The surface this binder covers is a patch of helices, loops and short strands on a manganese transport regulator from Actinomycetaceae, where nonpolar side chains and exposed backbone lie among charged residues. The binder is a nanobody, with three binding loops called CDR1, CDR2 and CDR3. All structures and binding outcomes here are computed estimates, and none has been measured.

Target sequence: MSEASSDYSTVVEDILKLVWSAEEAGRDGVKPKDIGEHMGVVPSTTTENVQRLVRQGLVTHEPYGRVRLTEQGRGVALGMVRRHRLLETYLHEALGFSWDEVHEEAEILEHAVSERLLNRLDKVLGYPTRDPHGDPIPRADGSSDEIPGAPLDTLPVGNGGEVERLPDRDPQALRAWEEAGLVPGAHVVVRASEAGGIVVSLEDGQMVHIKDTQASGIIVRG

Starting nanobody: QVQLQESGGGLVQAGGSLRLSCTTSGFSVGVNLMSWFRQAPGEEREFVGEIRGLGGTLRYADSVKGRFTISRDNAKNTFYLQMNSLKTEDTAVYYCARSRNGNGRYISRLYDPWGQGTQVTVSS

The two are predicted to dock like this:
Amino acid sequence: MSEASSDYSTVVEDILKLVWSAEEAGRDGVKPKDIGEHMGVVPSTTTENVQRLVRQGLVTHEPYGRVRLTEQGRGVALGMVRRHRLLETYLHEALGFSWDEVHEEAEILEHAVSERLLNRLDKVLGYPTRDPHGDPIPRADGSSDEIPGAPLDTLPVGNGGEVERLPDRDPQALRAWEEAGLVPGAHVVVRASEAGGIVVSLEDGQMVHIKDTQASGIIVRG
Amino acid sequence: QVQLQESGGGLVQAGGSLRLSCTTSGFSVGVNLMSWFRQAPGEEREFVGEIRGLGGTLRYADSVKGRFTISRDNAKNTFYLQMNSLKTEDTAVYYCARSRNGNGRYISRLYDPWGQGTQVTVSS
Repeated sequence: MSEASSDYSTVVEDILKLVWSAEEAGRDGVKPKDIGEHMGVVPSTTTENVQRLVRQGLVTHEPYGRVRLTEQGRGVALGMVRRHRLLETYLHEALGFSWDEVHEEAEILEHAVSERLLNRLDKVLGYPTRDPHGDPIPRADGSSDEIPGAPLDTLPVGNGGEVERLPDRDPQALRAWEEAGLVPGAHVVVRASEAGGIVVSLEDGQMVHIKDTQASGIIVRG
Repeated sequence: QVQLQESGGGLVQAGGSLRLSCTTSGFSVGVNLMSWFRQAPGEEREFVGEIRGLGGTLRYADSVKGRFTISRDNAKNTFYLQMNSLKTEDTAVYYCARSRNGNGRYISRLYDPWGQGTQVTVSS
């Protein structure tokens, strides 16, 4: 008997996680267009999927509006985020995957992993609170910590602090950052802030240029 | 409750050997990345070596390669540092730690937890 099954299809789970990630980042839900692009499907399929989620009580969507999680939808999304982030942590810590590789692998595995297996992974890892990129791992009871600090792009030149979290969707950026030592726990100082990006210095004096699109996702605690 | 405890330190003559132990609880030593660091008086903590994940991939600082060996015993949940051909320069407090993203860099927040340390003194 498989404990890997969820009550929802892969498509439903992916959409809920997408909306949750947008809300975690401070955005007001997700446009249906962005859901379609993320899922790689045409607008009519996107509309059908969103309407199904509305009927299941997992999201709200007003005509021409954004898709937002209900409380029930948020609960499902947190469960998926927990699966994703625990799998990333296990892949990185136990199996030696680099931090730019773990996201893609976790995307494949998260839909199949049973709660029993997931809880065993959690235990052997010592109940980690953060994944390799610094994102909070929701606990089994659905609670999750907040990331302390502020987005890098809100810090004035001359200010800095400890990196708490970095975005995990650009493998090339992650490889470059790891090589430079720009990882959770690193200390950075903003040296320049210009159109197109931010330059930070690390403790060893190395300079790293960070694109605007990434800077808001890097959280620094001063 | 995740805990680390070092033991096995002491006084030894140059050319001698010591074996340090790091007993762990609250997580599996065989799954996690485990590191040894050392700190001589007046110095920063420096990386000694590590063992990574299920495959047991080893990495050592250049200063100890060929003289120090890291191992673990998963059944005892214990992590070891075998130190041979000891030099006076090896005198330090030795710490075990679980790495989260340290990759041999001393940034204390990349390791959680740290042990309390055990003194190794190498006399001439």

Numbering runs sequentially along each chain, with no antibody scheme. Each trial mutates the working design, the best nanobody so far.

Trial 1. Do Leu33 to Lys, Leu54 to Val and Arg105 to Lys compromise predicted binding? Leu33 grazes target Glu93, Leu54 shares a backbone hydrogen bond with target Ala94, and Arg105 brushes target Glu178 and Gly181.

Result: No, predicted binding is intact but no better, so the working design stays. Lys33 and Val54 keep the old contacts. Lys105 gains a salt bridge to target Asp204 while binder Asn101 loses its hydrogen bond to target His92, changes that may cancel.

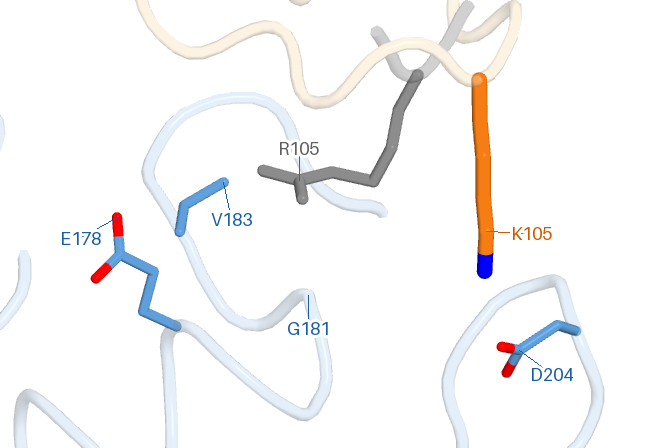
Arg105 to Lys near target Glu178, Gly181 and Asp204, with the old side chain gray, the new one orange and target residues blue. In every panel, a dashed line is a polar contact in that particular model; a bond that most other predictions lack is treated as absent in the text.

Trial 2. What would you expect from Leu110 to Ile? This CDR3 leucine rests against target Val183 and Gly185.

Result: Expect much weaker binding, and the mutation is dropped. No reliable bound arrangement emerges. Isoleucine branches closer to the backbone than leucine, which may spoil the fit.

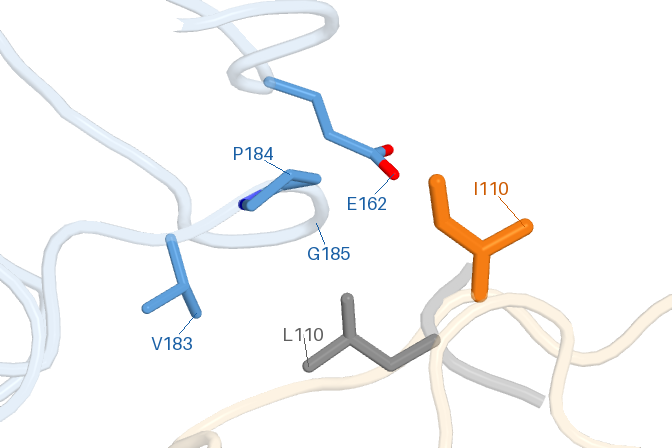
Leu110 to Ile beside target Val183, Pro184 and Gly185.

Trial 3. How would predicted binding shift with Gly26 to Ile, Arg98 to Leu and Ser99 to Arg? Gly26 skims target Lys123 and Gly126, Arg98 hydrogen-bonds to the backbone of target Leu125, and Ser99 just reaches target Glu93.

Result: It is predicted to weaken greatly, so none is kept. The nanobody cannot be placed with confidence. Leucine cannot make the arginine's hydrogen bond, but added bulk at either other position could also be responsible.

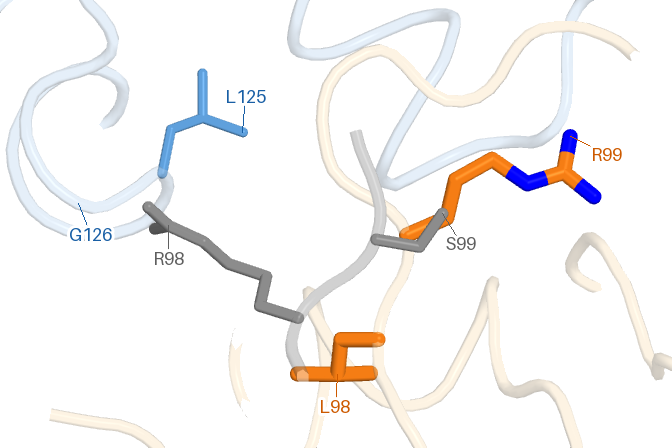
Arg98 to Leu and Ser99 to Arg, with target Leu125 and Gly126.

Trial 4. Do Gly26 to Tyr, Leu54 to Val and Ile107 to Leu bring stronger predicted binding? Gly26 lies by target Lys123 and Gly126, Leu54 bonds to target Ala94, and Ile107 leans on target Gly185 and Ala186.

Result: No, predicted binding weakens, the placement is uncertain and the set is discarded. Val54 is tolerated in trial 1, so suspicion falls on the other two mutations.

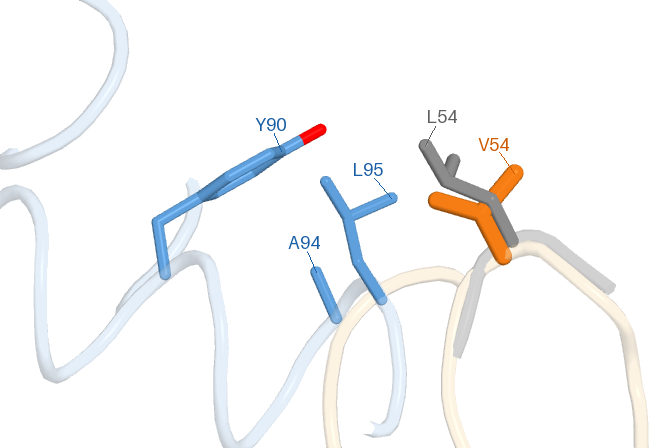
Leu54 to Val near target Tyr90, Ala94 and Leu95.

Trial 5. Is a variant with Asn103 to Phe, Arg105 to Tyr and Leu110 to Tyr predicted to bind less or more avidly? Within CDR3, Asn103 has no lasting contact, Arg105 brushes target Glu178 and Gly181, and Leu110 meets target Val183 and Gly185.

Result: More avidly, by prediction, and it becomes the working design. Phe103 nestles among target His92, Trp99, Glu178 and Val183. Tyr105 hydrogen-bonds to the backbone of target Glu178, and Tyr110 to that of target Gly181 while covering target Val183 through Ala186. Binder Arg100 and Arg109 gain salt bridges to target Glu162 and Glu203 respectively, though binder Arg100 and Asn101 lose hydrogen bonds. Burying nonpolar surface under aromatic rings plausibly helps, but this trial cannot apportion the credit.

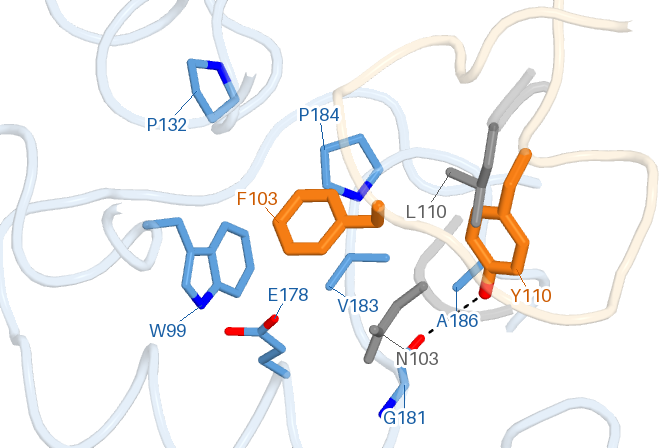
Leu110 to Tyr and Asn103 to Phe, with target Trp99, Glu178, Val183 and Pro184.

Trial 6. Does Asn32 to His compromise predicted binding? In the working design, this CDR1 asparagine only lightly touches target Glu93, Val124 and Leu125.

Result: It doesn't; it strengthens predicted binding and is kept. His32 lies against target Leu125 and hydrogen-bonds to its backbone and to target Glu93. A flat ring with polar nitrogens seems to suit this mixed surface.

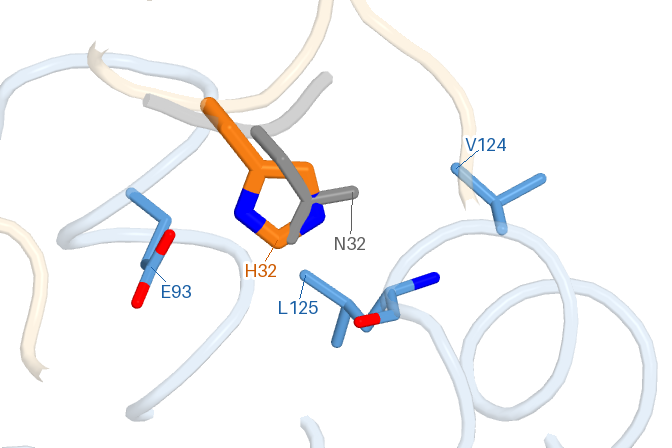
Asn32 to His beside target Glu93, Val124 and Leu125.

Trial 7. What would you expect from Tyr106 to Gly? This CDR3 tyrosine makes no consistent contact with the target.

Result: Expect stronger binding, probably, and the mutation is carried forward. Gly106 has no stable contact either. Binder Phe103 now also reaches target Pro184, while binder His32 loses its bond to target Glu93. Glycine's flexibility may let the loop settle, though the contacts do not establish that.

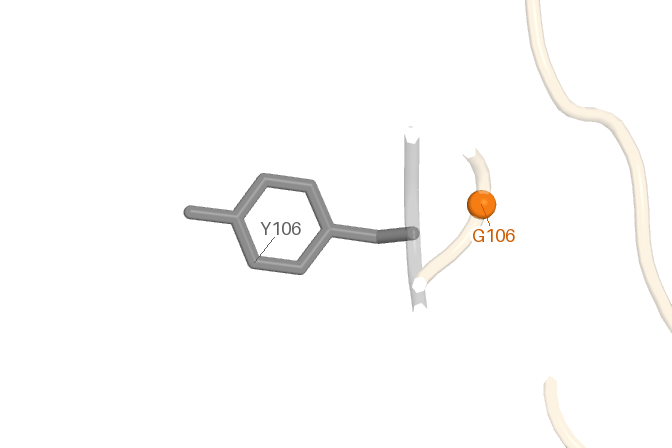
Tyr106 to Gly, with no target residue close enough to draw.

Trial 8. How would predicted binding shift with Val31 to Trp? This CDR1 valine fits against target Ala94 and Leu125 and shares a backbone hydrogen bond with that alanine.

Result: It is predicted to weaken sharply, so valine stays. No dependable complex emerges, perhaps because tryptophan is too large for a spot where the backbones already meet.

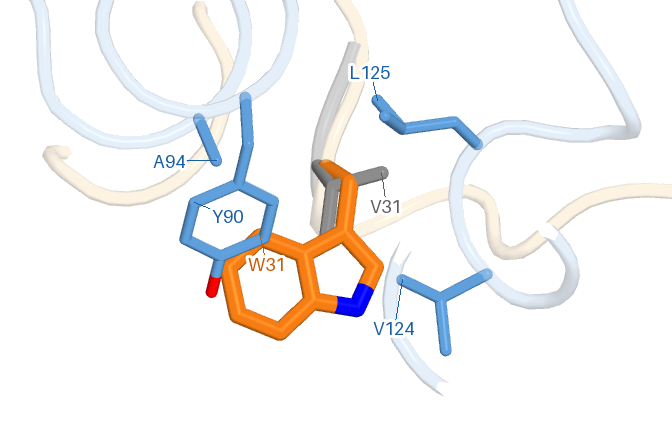
Val31 to Trp, laid onto the earlier design's pose, with target Tyr90, Ala94, Val124 and Leu125.

Trial 9. Do His32 to Asn, Phe103 to Asn and Tyr105 to Arg bring stronger predicted binding? His32 holds target Leu125, Phe103 sits among target His92, Trp99 and Val183, and Tyr105 contacts target Glu178, Gly181 and Val183.

Result: No, predicted binding weakens greatly, and these reversions are rejected. The nanobody shifts, with Asn32 and Arg105 bonding to the target backbone at Val124 and Glu179 respectively. Asn103 only grazes the surface, and binder Arg100 loses its salt bridge. Removing the phenyl ring is a plausible cause, though not isolated here.

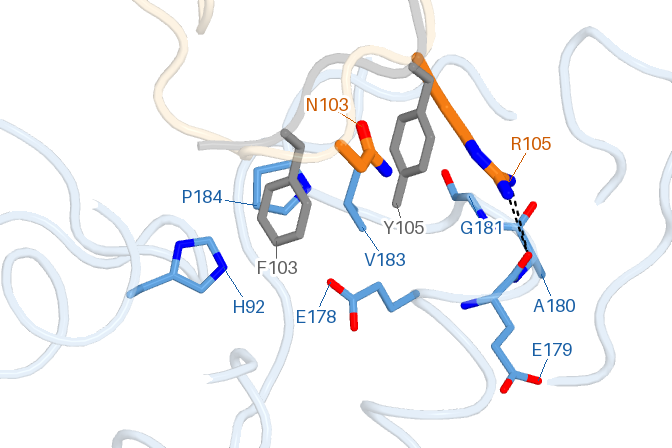
Phe103 to Asn and Tyr105 to Arg, with target His92, Glu178, Glu179 and Val183.

Trial 10. Is a variant with Ser28 to Thr, Tyr105 to Arg and Tyr110 to Leu expected to bind less or more avidly? Ser28 pairs backbones with target Val124, while the tyrosines line the target from Glu178 to Ala186.

Result: About equally avidly, by prediction, so the working design stands. Thr28 still touches target Val124 but loses the hydrogen bond, Arg105 keeps the bond to target Glu178, and Leu110 covers target Val183 and Gly185. Neither tyrosine appears essential, although a new salt bridge from binder Arg109 to target Glu162 may compensate.

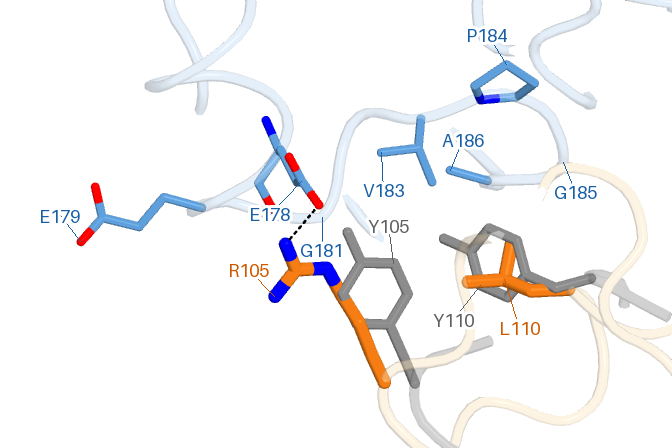
Tyr110 to Leu and Tyr105 to Arg, with target Glu178, Gly181, Val183 and Gly185.

Trial 11. Does Arg98 to Gln compromise predicted binding? By now this arginine only skims target Leu125 and Gly126.

Result: No, predicted binding is about the same, and the mutation is not adopted. Gln98 has no persistent contact, which suggests that the arginine contributes little at this stage.

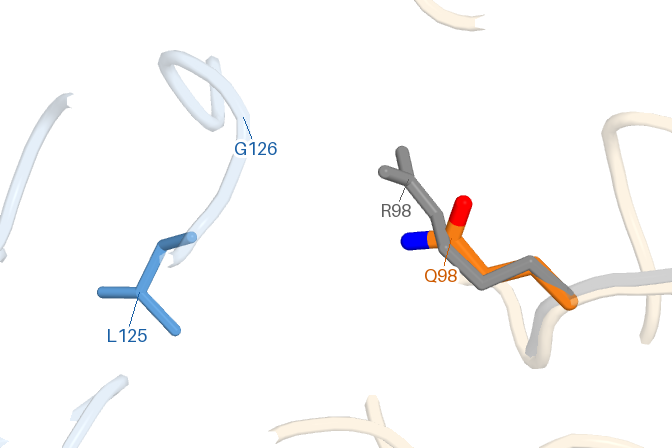
Arg98 to Gln near target Leu125 and Gly126.

Trial 12. What would you expect from Phe27 to His, Tyr105 to Phe and Tyr110 to Ile? Phe27 brushes target Lys123 through Gly126, and the tyrosines hydrogen-bond to the target backbone at Glu178 and Gly181.

Result: Expect far weaker binding, and none is kept. The model finds no convincing placement. Ile110 is a suspect, being harmful alone in trial 2, but the others may contribute.

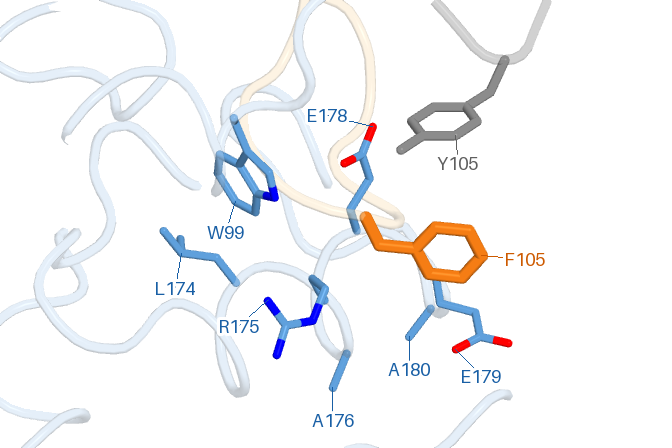
Tyr105 to Phe, laid onto the earlier design's pose, with target Trp99, Glu178 and Glu179.

Trial 13. How would predicted binding shift with Phe103 to Ser? The ring contacts target His92, Trp99, Glu178, Val183 and Pro184.

Result: It is predicted to weaken greatly, with no reliable bound arrangement, so phenylalanine stays. Small, polar serine presumably leaves this largely nonpolar hollow unfilled.

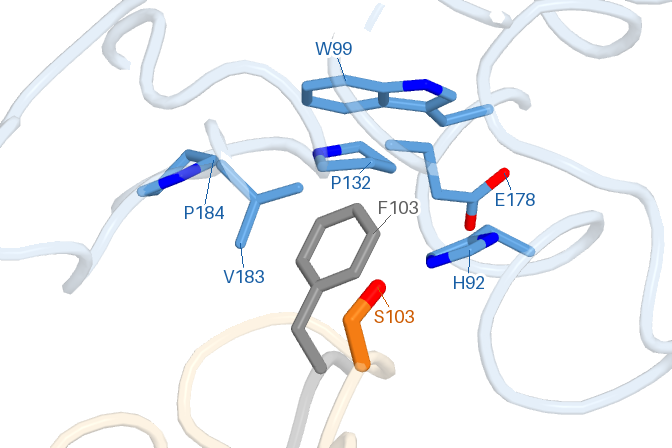
Phe103 to Ser among target His92, Trp99, Val183 and Pro184.

Trial 14. Does Ser28 to Tyr bring stronger predicted binding? This CDR1 serine touches target Val124 and shares a backbone hydrogen bond with it.

Result: No, predicted binding roughly matches that of the working design, which is retained. Tyr28 keeps both interactions, so side-chain size seems to matter little here.

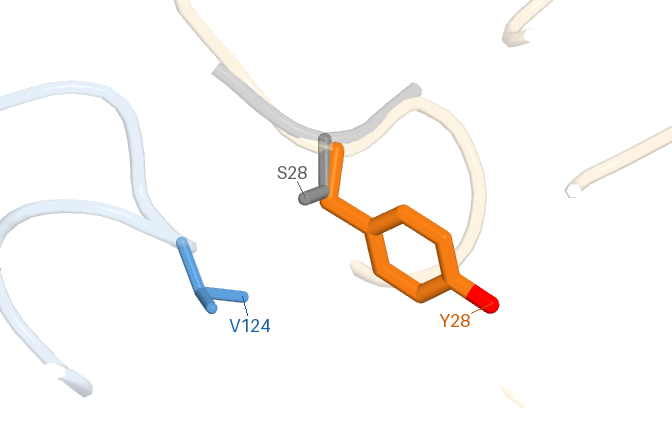
Ser28 to Tyr beside target Val124.

Trial 15. Is a variant with Asn101 to Tyr, Phe103 to His and Tyr110 to Met predicted to bind less or more avidly? The Asn101 backbone bonds to target His92, Phe103 fills the hollow by target Trp99, and Tyr110 covers target Val183 through Ala186.

Result: Far less avidly, by prediction, and the set is dropped. No trustworthy complex emerges. A more polar ring at binder position 103 may hurt, but the three effects cannot be separated.

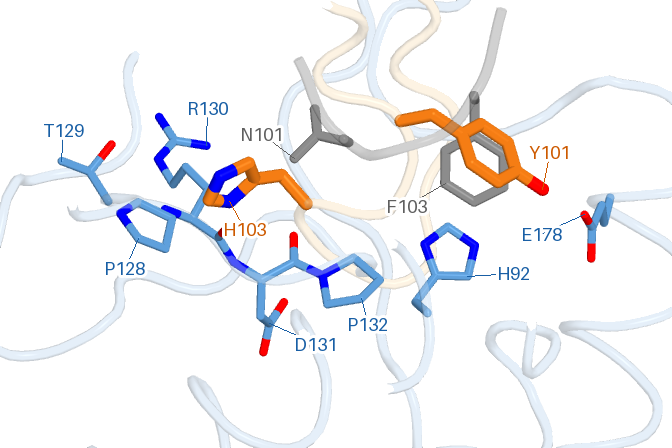
Asn101 to Tyr and Phe103 to His, laid onto the earlier design's pose, with target His92, Pro132 and Glu178.

Trial 16. Does Leu33 to Asp compromise predicted binding? This CDR1 leucine makes only glancing contact with target Glu93.

Result: Yes, predicted binding is severely compromised and the placement uncertain, so leucine stays. Repulsion between aspartate and that glutamate is a plausible reason, consistent with lysine being tolerated in trial 1.

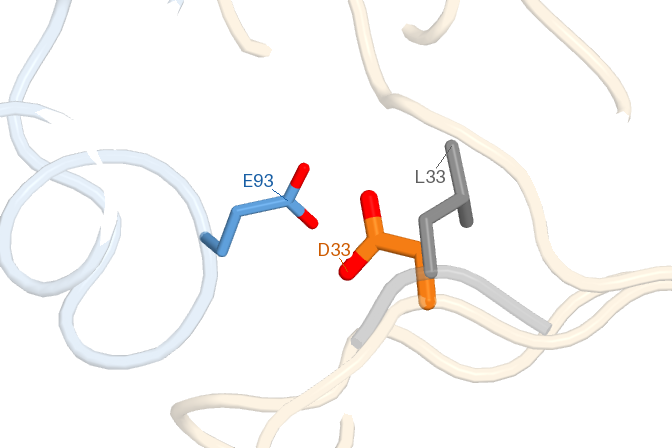
Leu33 to Asp, laid onto the earlier design's pose, with target Glu93.

Trial 17. What would you expect from Phe103 to Asn alone? The ring lies in the hollow lined by target His92, Trp99 and Val183.

Result: Expect much weaker binding, and the mutation is rejected. The nanobody has no well-defined position on the target. Like the serine variant, this points to the buried ring as an anchor.

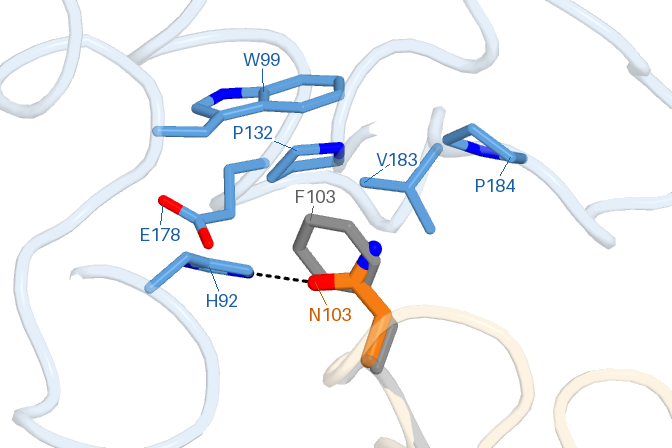
Phe103 to Asn among target His92, Trp99, Glu178 and Val183.

The best design overall comes from trial 7 and carries Asn32 to His, Asn103 to Phe, Arg105 to Tyr, Tyr106 to Gly and Leu110 to Tyr. It is predicted to bind far better than the starting nanobody, with moderate confidence in the modelled interface.

Final nanobody: QVQLQESGGGLVQAGGSLRLSCTTSGFSVGVHLMSWFRQAPGEEREFVGEIRGLGGTLRYADSVKGRFTISRDNAKNTFYLQMNSLKTEDTAVYYCARSRNGFGYGISRYYDPWGQGTQVTVSS

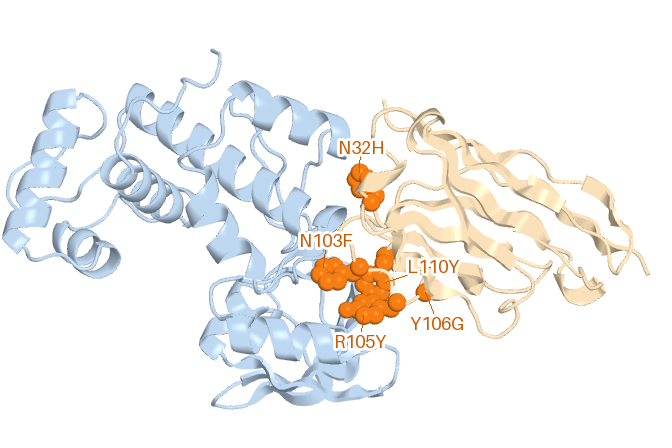
The final complex, with the target pale blue, the binder pale orange and side chains that differ from the start as orange spheres.

What does this target want from a binder? Above all, the predictions favor phenylalanine at binder position 103, set among target His92, Trp99, Glu178, Val183 and Pro184, with glycine nearby at binder position 106. In CDR1 they favor a compact Val31 against target Ala94 and Leu125, and His32 bonding to that leucine's backbone. Tyrosine or leucine suits binder position 110, over target Val183 and Gly185, while binder positions 28 and 105 accept more variety.

On the binder, the predictions argue against small polar residues at 103, tryptophan at 31, isoleucine at 110, and aspartate at 33 beside target Glu93.